The target is a PadR family transcriptional regulator from Mycoplasmatota.

Target sequence: MSDLKTIIEQTKTEMRRGLIVLSTLALLKNPHYGYSLVQTLEEKGIPIDGNTLYPLLRRLEKQRLLKSEWEVEVSKPRKYYKITEEGLQVLNELIESWKSSKKSIQTIIGDYENE

Starting minibinder sequence: SVSLEEVEDFVSEVTSAATIKLFDKEREAREAEEAGESHHHVEELREEAERANRILIRGYLIHKRLESEGESMSQAELQAIMQRLRQMRQALQQ

Predicted starting complex, target first:
């Protein structure tokens, strides 16, 4: 029975991973520090740890979908991120793909929900 | 041999790890203090946060140097930076 609870949580996590790139790019329409992205994603129901998010941010930066800059304060440098114009184009395509996927999934599970 | 891109990727990895450690330890220290845990334990957590912050600063300075000089660096310079970054990453795990 503890195995079932573990399987449920793992399966939920796998489902949420498919949404992380879309969610990250959407949030980065406004500048965010990496740490604040972790907090914001969790608040919105997409928990992710920093060890997963930061490699994703680096990959997206290398793909030129986002950019980063350092903000230096007296005692604490911080790196913040913002979506690029190329990133916005990708985001728009991902939003349209999500809308299509949502309709497809609702068709598949619609009868299940009516039982 | 070591490419500039590999060094830049590793700086990003080390600074990200330092950032995570810094904020995690600051949060743990606040929670321990609020829970009434010993002053010694709270100070240990704050010292860990401060060490992570010093590593973050060093990583930022390495990043700045790579931006300004990286394309002209020799293999010896890039290898020395990689070794320093490995030491910094290992220090974060203590």
């Amino acid at each position: 029975m503890s195995d079932l609870k573990t399987i449920i949580e793992q399966t939920k996590t796998e489902m949420r991973r498919g949404l992380i790139v879309l969610s990250t790019l959407a949030l980065l329409k406004n500048p965010h520090y990496g740490y604040s992205l972790v907090q914001t994603l969790e608040e919105k129901g997409i928990p992710i740890d920093g060890n997963t998010l930061y490699p994703l941010l680096r990959r997206l930066e290398k793909q030129r979908l986002l950019k980063s800059e350092w903000e230096v304060e007296v005692s604490k440098p911080r790196k913040y991120y913002k979506i690029t114009e190329e990133g916005l184009q990708v985001l728009n395509e991902l939003i349209e793909s999500w809308k299509s996927s949502k309709k497809s999934i609702q068709t598949i599970i619609g009868d299940y929900e009516n039982e | 041999s070591v490419s500039l891109e590999e060094v830049e990727d590793f700086v990003s990895e080390v600074t990200s790890a330092a950032t995570i450690k810094l904020f995690d330890k600051e949060r743990e220290a606040r929670e321990a203090e609020e829970a009434g845990e010993s002053h010694h334990h709270v100070e240990e957590l704050r010292e860990e946060a401060e060490r992570a912050n010093r590593i973050l600063i060093r990583g930022y300075l390495i990043h700045k140097r790579l931006e300004s000089e990286g394309e002209s660096m020799s293999q010896a310079e890039l290898q020395a930076i990689m070794q320093r970054l490995r030491q910094m990453r290992q220090a974060l795990q203590q």

None of these binders has been made or assayed, so all structures and binding outcomes are computed predictions.

Step 1 is the mutant F23V+L56Y+Y60F; predicted binding is greatly diminished relative to the starting design. In binder helix 1, Val23 still lies against target Tyr35. In helix 2, Tyr56 and Phe60 keep the packing around target Trp70 and Pro77, and Tyr56 adds a hydrogen bond to the Pro77 backbone. Binder His63 gains a hydrogen bond to target Trp70, while binder Glu26 loses its salt bridge to target Lys76. These contacts do not readily explain so large a drop, and the starting design stays.

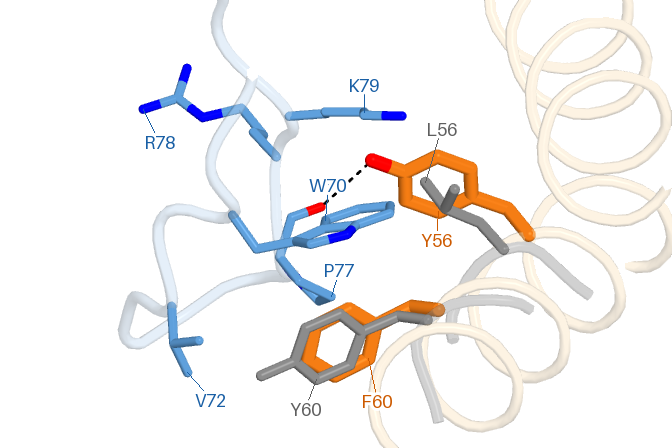
L56Y+Y60F beside target Trp70, Val72 and Pro77, with old side chains in gray, new ones in orange and target residues in blue. Only one of the repeated predictions is pictured each time, with dashes for its possible hydrogen bonds; the text goes by what most predictions agree on, which may be fewer bonds.

In step 2, S12Y is predicted to make the binder superior to the starting design. Binder Ser12, in helix 1, only grazes target Arg58 and Lys79. Tyr12 lies against target Tyr54 and Arg58 and hydrogen-bonds to target Tyr81 and the Tyr54 backbone. The ring likely fills space that serine leaves open, while still offering a hydroxyl to polar partners. S12Y is carried forward.

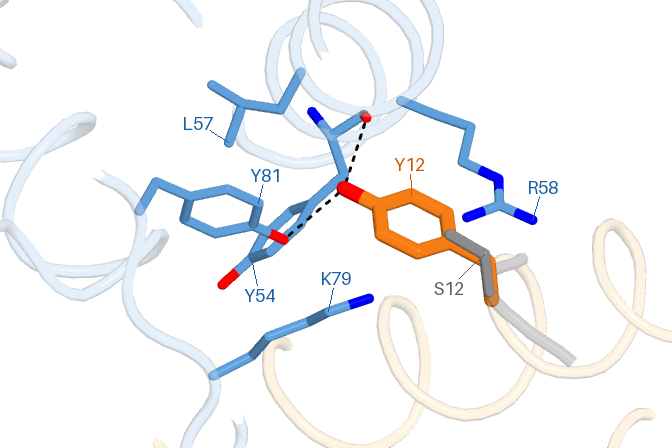
S12Y among target Tyr54, Arg58, Lys79 and Tyr81.

Step 3 brings S16L+F23Y+Y60P, and the computed outcome against the best design so far is a large loss. The binder can no longer be placed reliably on the target, so there are no new contacts to read. Beforehand, binder Ser16 meets target Tyr54, Phe23 meets target Tyr35 and Arg78, and Tyr60 covers target Trp70, Val72 and Pro77. Proline is a natural suspect, since it removes that ring and breaks the backbone hydrogen bonding of helix 2, but its effect is not isolated.

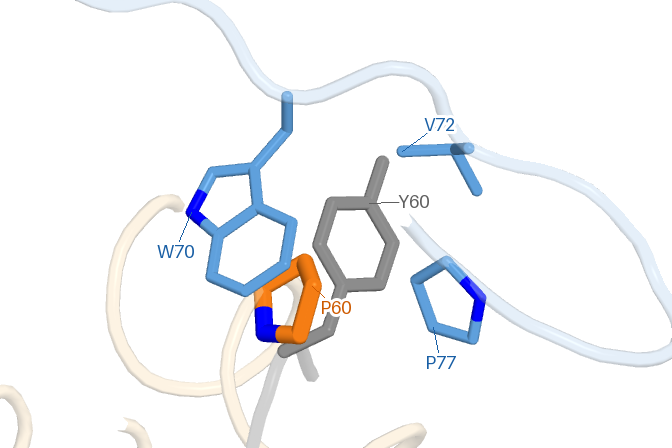
Y60P with target Trp70, Val72 and Pro77.

Step 4 flags S16I+L22Q+N53T, predicted to bind far more loosely than the best design so far. Binder Ile16 keeps the contact with target Tyr54, but Gln22 hardly reaches target Lys76, against which Leu22 rests. In binder helix 2, Thr53 leans on that lysine and gives up the hydrogen bond from Asn53 to the backbone of target Ser75. A poorer hold on this stretch of the target may be responsible, as may β-branched side chains, which suit helices poorly.

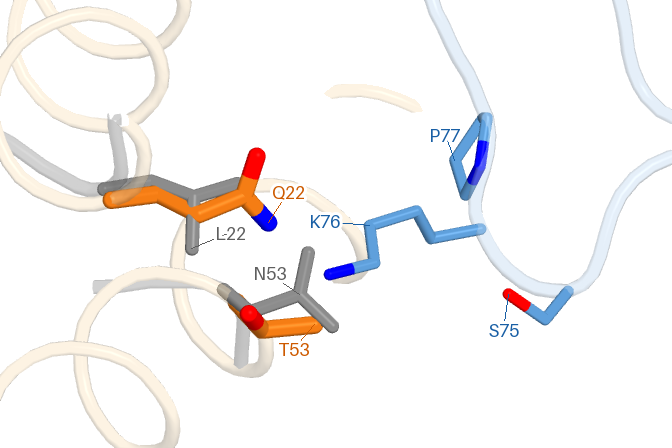
L22Q+N53T near target Ser75, Lys76 and Pro77.

A note on step 5: with R27Y in place, the binder is expected to bind about the same. Binder Arg27, in helix 1, only brushes target Tyr35, and Tyr27 makes no lasting contact. The position seems too peripheral for a ring to find a partner. The replacement is not kept.

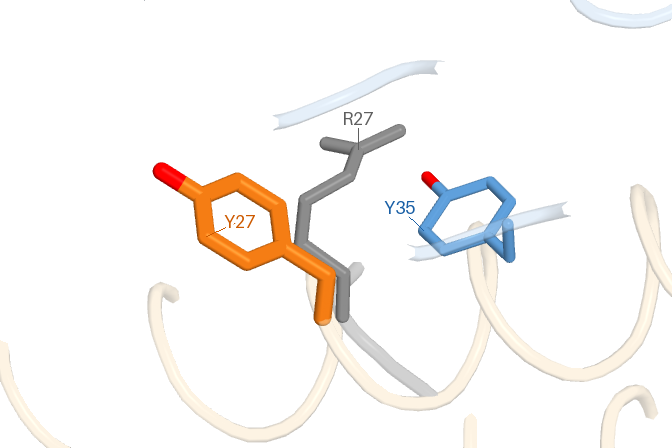
R27Y near target Tyr35.

In step 6, D9Y+Y12D+E26Y appears to impair modelled binding severely. Binder Asp9 forms salt bridges with target Arg58 and Lys62, whereas Tyr9 merely rests on Arg58. Binder Asp12 pairs with target Arg58 and Lys79 but loses the tyrosine's contacts with target Tyr54 and Tyr81. Binder Tyr26 offers nothing in place of the salt bridge to target Lys76, and binder Leu22 and Leu56 come away from target Lys76 and Pro77, respectively. The new charge pairs presumably cannot repay such widespread losses.

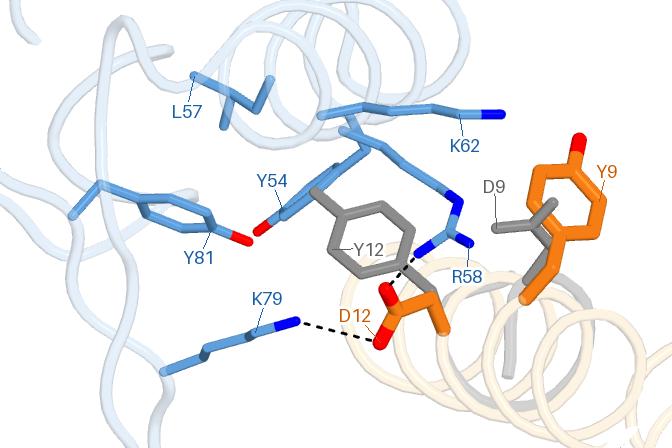
D9Y+Y12D with target Tyr54, Arg58, Lys62, Lys79 and Tyr81.

Step 7 is the mutant D9E+S16N+H63E; computed binding is sharply diminished. Binder Glu9 keeps the salt bridges to target Arg58 and Lys62, and Asn16 stays on target Tyr54. In helix 2, Glu63 adds a hydrogen bond to target Trp70 and a salt bridge to target Lys79. Binder Tyr12 gains a hydrogen bond to the backbone of target Arg58, while binder Thr15 leaves target Trp70. The contacts explain the drop poorly, though stripping water from the new polar groups may cost more than their bonds return.

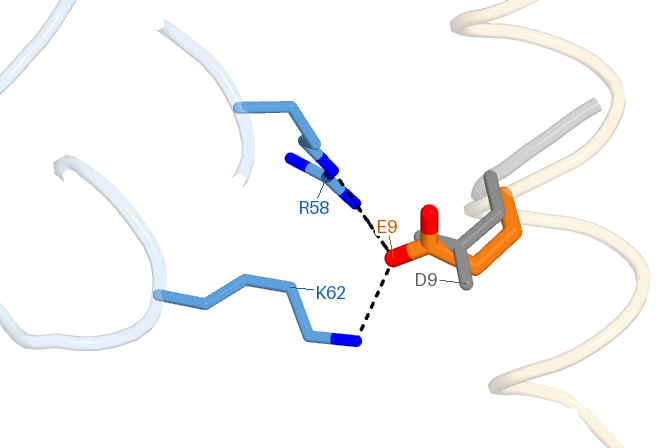
D9E facing target Arg58 and Lys62.

In step 8, F23I is predicted to leave the binder on par with the best design so far. Binder Phe23 touches target Tyr35 and Arg78, while Ile23 keeps only Tyr35. This suggests that neither an aromatic ring here nor the arginine contact is essential. With nothing gained, Phe23 stays.

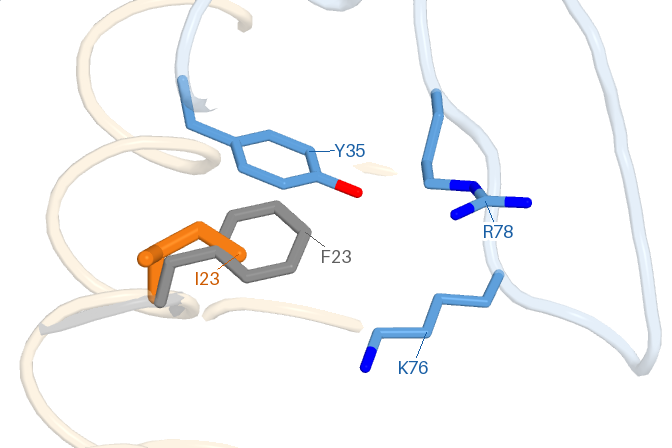
F23I with target Tyr35, Lys76 and Arg78.

Step 9 brings F23Y+E26D+Y60N, and the modelled outcome against the best design so far is a loss. Binder Tyr23 retains the contacts with target Tyr35 and Arg78, and Asp26 still pairs with target Lys76, which binder Asn53 now touches too. Binder Asn60, however, reaches only target Trp70, where Tyr60 also covers Val72 and Pro77. A small polar side chain probably suits this nonpolar patch badly, although the other replacements may contribute.

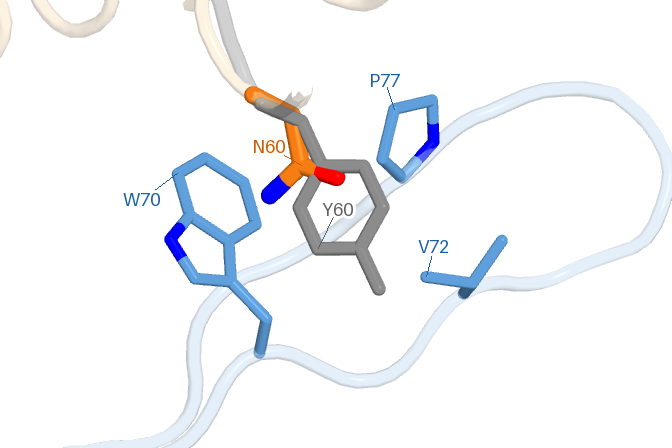
Y60N beside target Trp70, Val72 and Pro77.

Step 10 flags E5P, whose predicted binding is about indistinguishable from that of the best design so far. Binder Glu5 forms a salt bridge with target Lys62, and Pro5 has no persistent partner. That bridge seems dispensable, perhaps because binder Asp9 engages the same lysine. Proline is also generally easier to accommodate near the start of a helix, as here. Glu5 is retained.

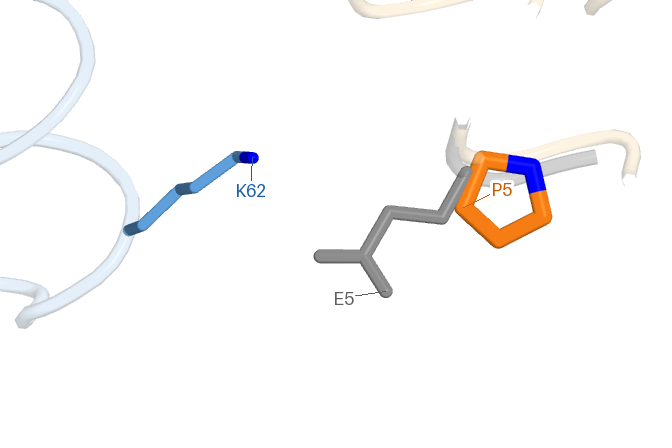
E5P near target Lys62.

A note on step 11: with Y12Q in place, the binder is expected to bind worse. Binder Gln12 still lies along target Arg58 and hydrogen-bonds to target Lys79, but the interactions with target Tyr54 and Tyr81 are gone. Together with the serine comparison, this suggests that the site rewards the bulk and reach of tyrosine over hydrogen bonding alone. Tyr12 stays.

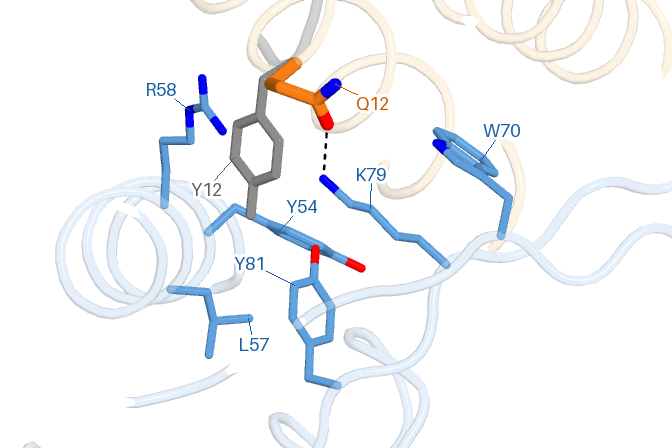
Y12Q among target Tyr54, Arg58, Lys79 and Tyr81.

In step 12, L56H appears to impair predicted binding. Binder Leu56 nestles against target Trp70 and Pro77. His56 keeps the tryptophan contact but trades packing against the proline for a hydrogen bond to its backbone. Close nonpolar fit seems to be worth more here than that bond, which Tyr56 also makes in step 1 without rescuing that design. Leu56 stays.

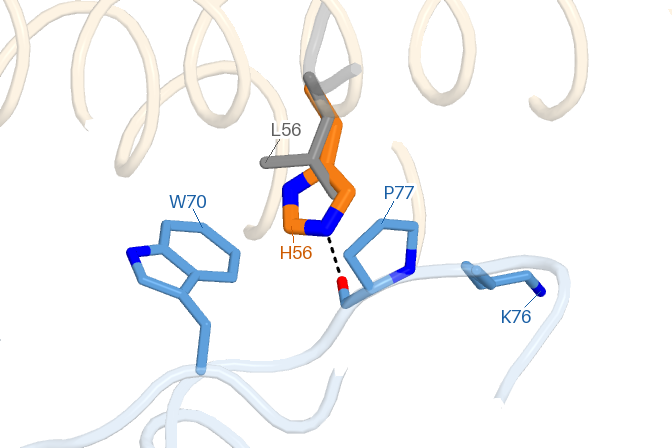
L56H with target Trp70, Lys76 and Pro77.

Step 13 is the mutant I57A; computed binding is roughly preserved. Binder Ile57, in helix 2, touches target Ser75 and Pro77, and Ala57 still reaches the proline. The rest of the isoleucine side chain apparently adds little, or alanine's preference for helices offsets its removal. The replacement is not carried forward.

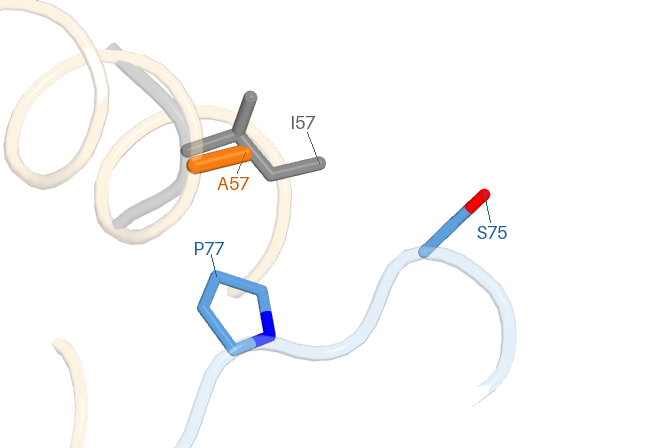
I57A beside target Ser75 and Pro77.

In step 14, E8Y+D9Y+I57T is predicted to make the binder far inferior to the best design so far. No trustworthy bound arrangement emerges, leaving only the old contacts as a guide. Binder Glu8 scarcely meets target Arg58, and position 57 has just tolerated a smaller residue, but binder Asp9 pairs with target Arg58 and Lys62. Removing that charge is a plausible cause, consistent with step 6, though neither step tests D9Y alone.

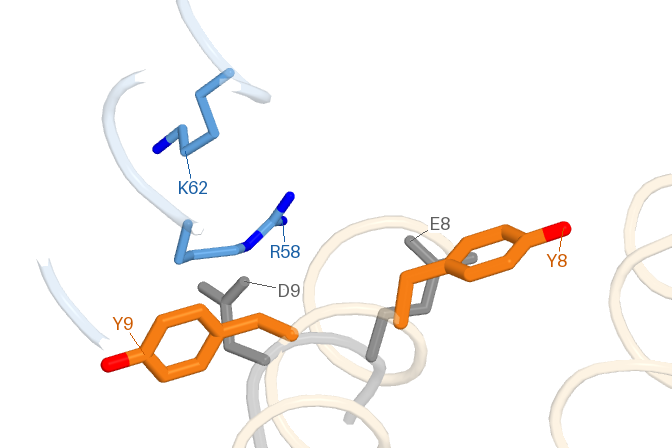
E8Y+D9Y with target Arg58 and Lys62.

Step 15 brings S16A+F23K+I57W, and the computed outcome against the best design so far is a gain. Binder Ala16 keeps the contact with target Tyr54 using a small, nonpolar, helix-favoring side chain. Binder Lys23 rests on target Tyr35, presumably through its aliphatic stem, and no longer touches target Arg78. Binder Trp57 spans target Val72 and Pro77, where Ile57 meets Ser75 and Pro77, so its broad ring may cover the nonpolar patch more fully. No single replacement can take the credit, and all three are carried forward.

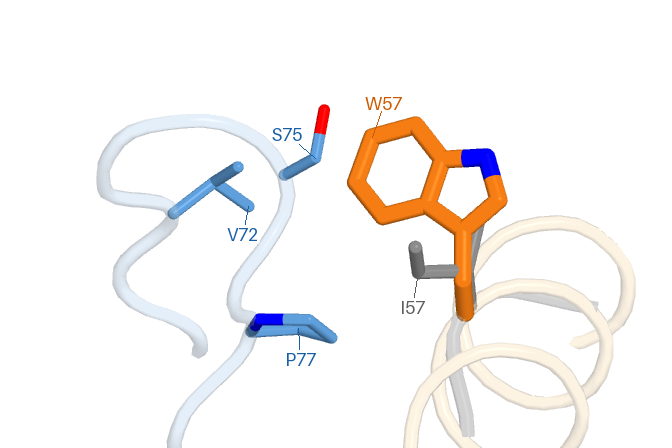
I57W with target Val72, Ser75 and Pro77.

Step 16 flags E6Q, predicted to bind much like the best design so far. Neither Glu6 nor Gln6, early in binder helix 1, holds a contact with the target, which probably explains why the charge matters little. Glu6 is retained.

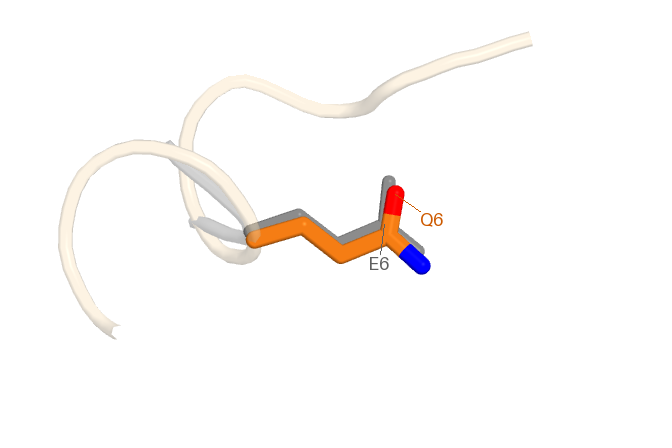
E6Q on the binder, with no target residue near enough to show.

The best design overall carries S12Y+S16A+F23K+I57W. It is predicted to bind better than the starting design, and its interface is modelled with confidence.

Final sequence: SVSLEEVEDFVYEVTAAATIKLKDKEREAREAEEAGESHHHVEELREEAERANRILWRGYLIHKRLESEGESMSQAELQAIMQRLRQMRQALQQ

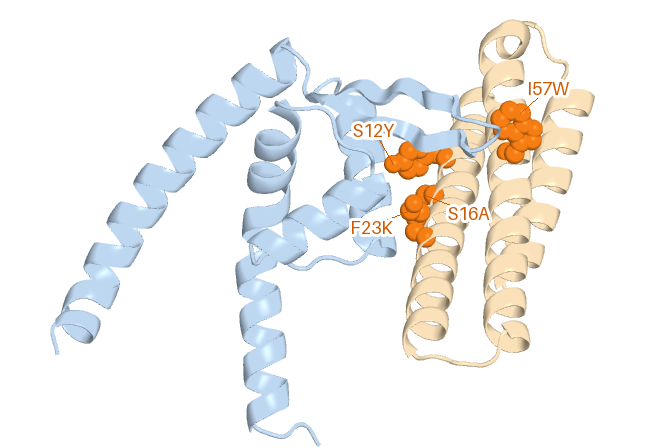
The final complex, with the target in pale blue, the binder in pale orange and the side chains changed from the start as orange spheres.

Against this target, the predictions favor a tyrosine at binder position 12, reaching target Tyr54, Arg58, Lys79 and Tyr81; serine and glutamine both do worse. Nearby, the favored designs keep Asp9 opposite the positive charges of target Arg58 and Lys62. Further along helix 1, Ala16 and Ile20 lie on target Tyr54. A small residue looks safest at position 16, although larger ones appear only alongside other replacements. Binder position 23 accepts varied side chains against target Tyr35, to which binder Asp24 hydrogen-bonds in the final design, and positions 5, 6 and 27 tolerate the replacements tried.

On helix 2, the predictions favor nonpolar and aromatic cover for target Trp70, Val72 and Pro77. Binder Leu56, Trp57 and Tyr60 supply it, with His63 and helix 1's Thr15 also against the target tryptophan, and Asn53 bonded to the backbone of target Ser75. They argue against histidine at binder position 56 and, less directly, against asparagine or proline at 60 and tyrosine at 9. They also discourage trading away packing for an extra hydrogen bond or salt bridge.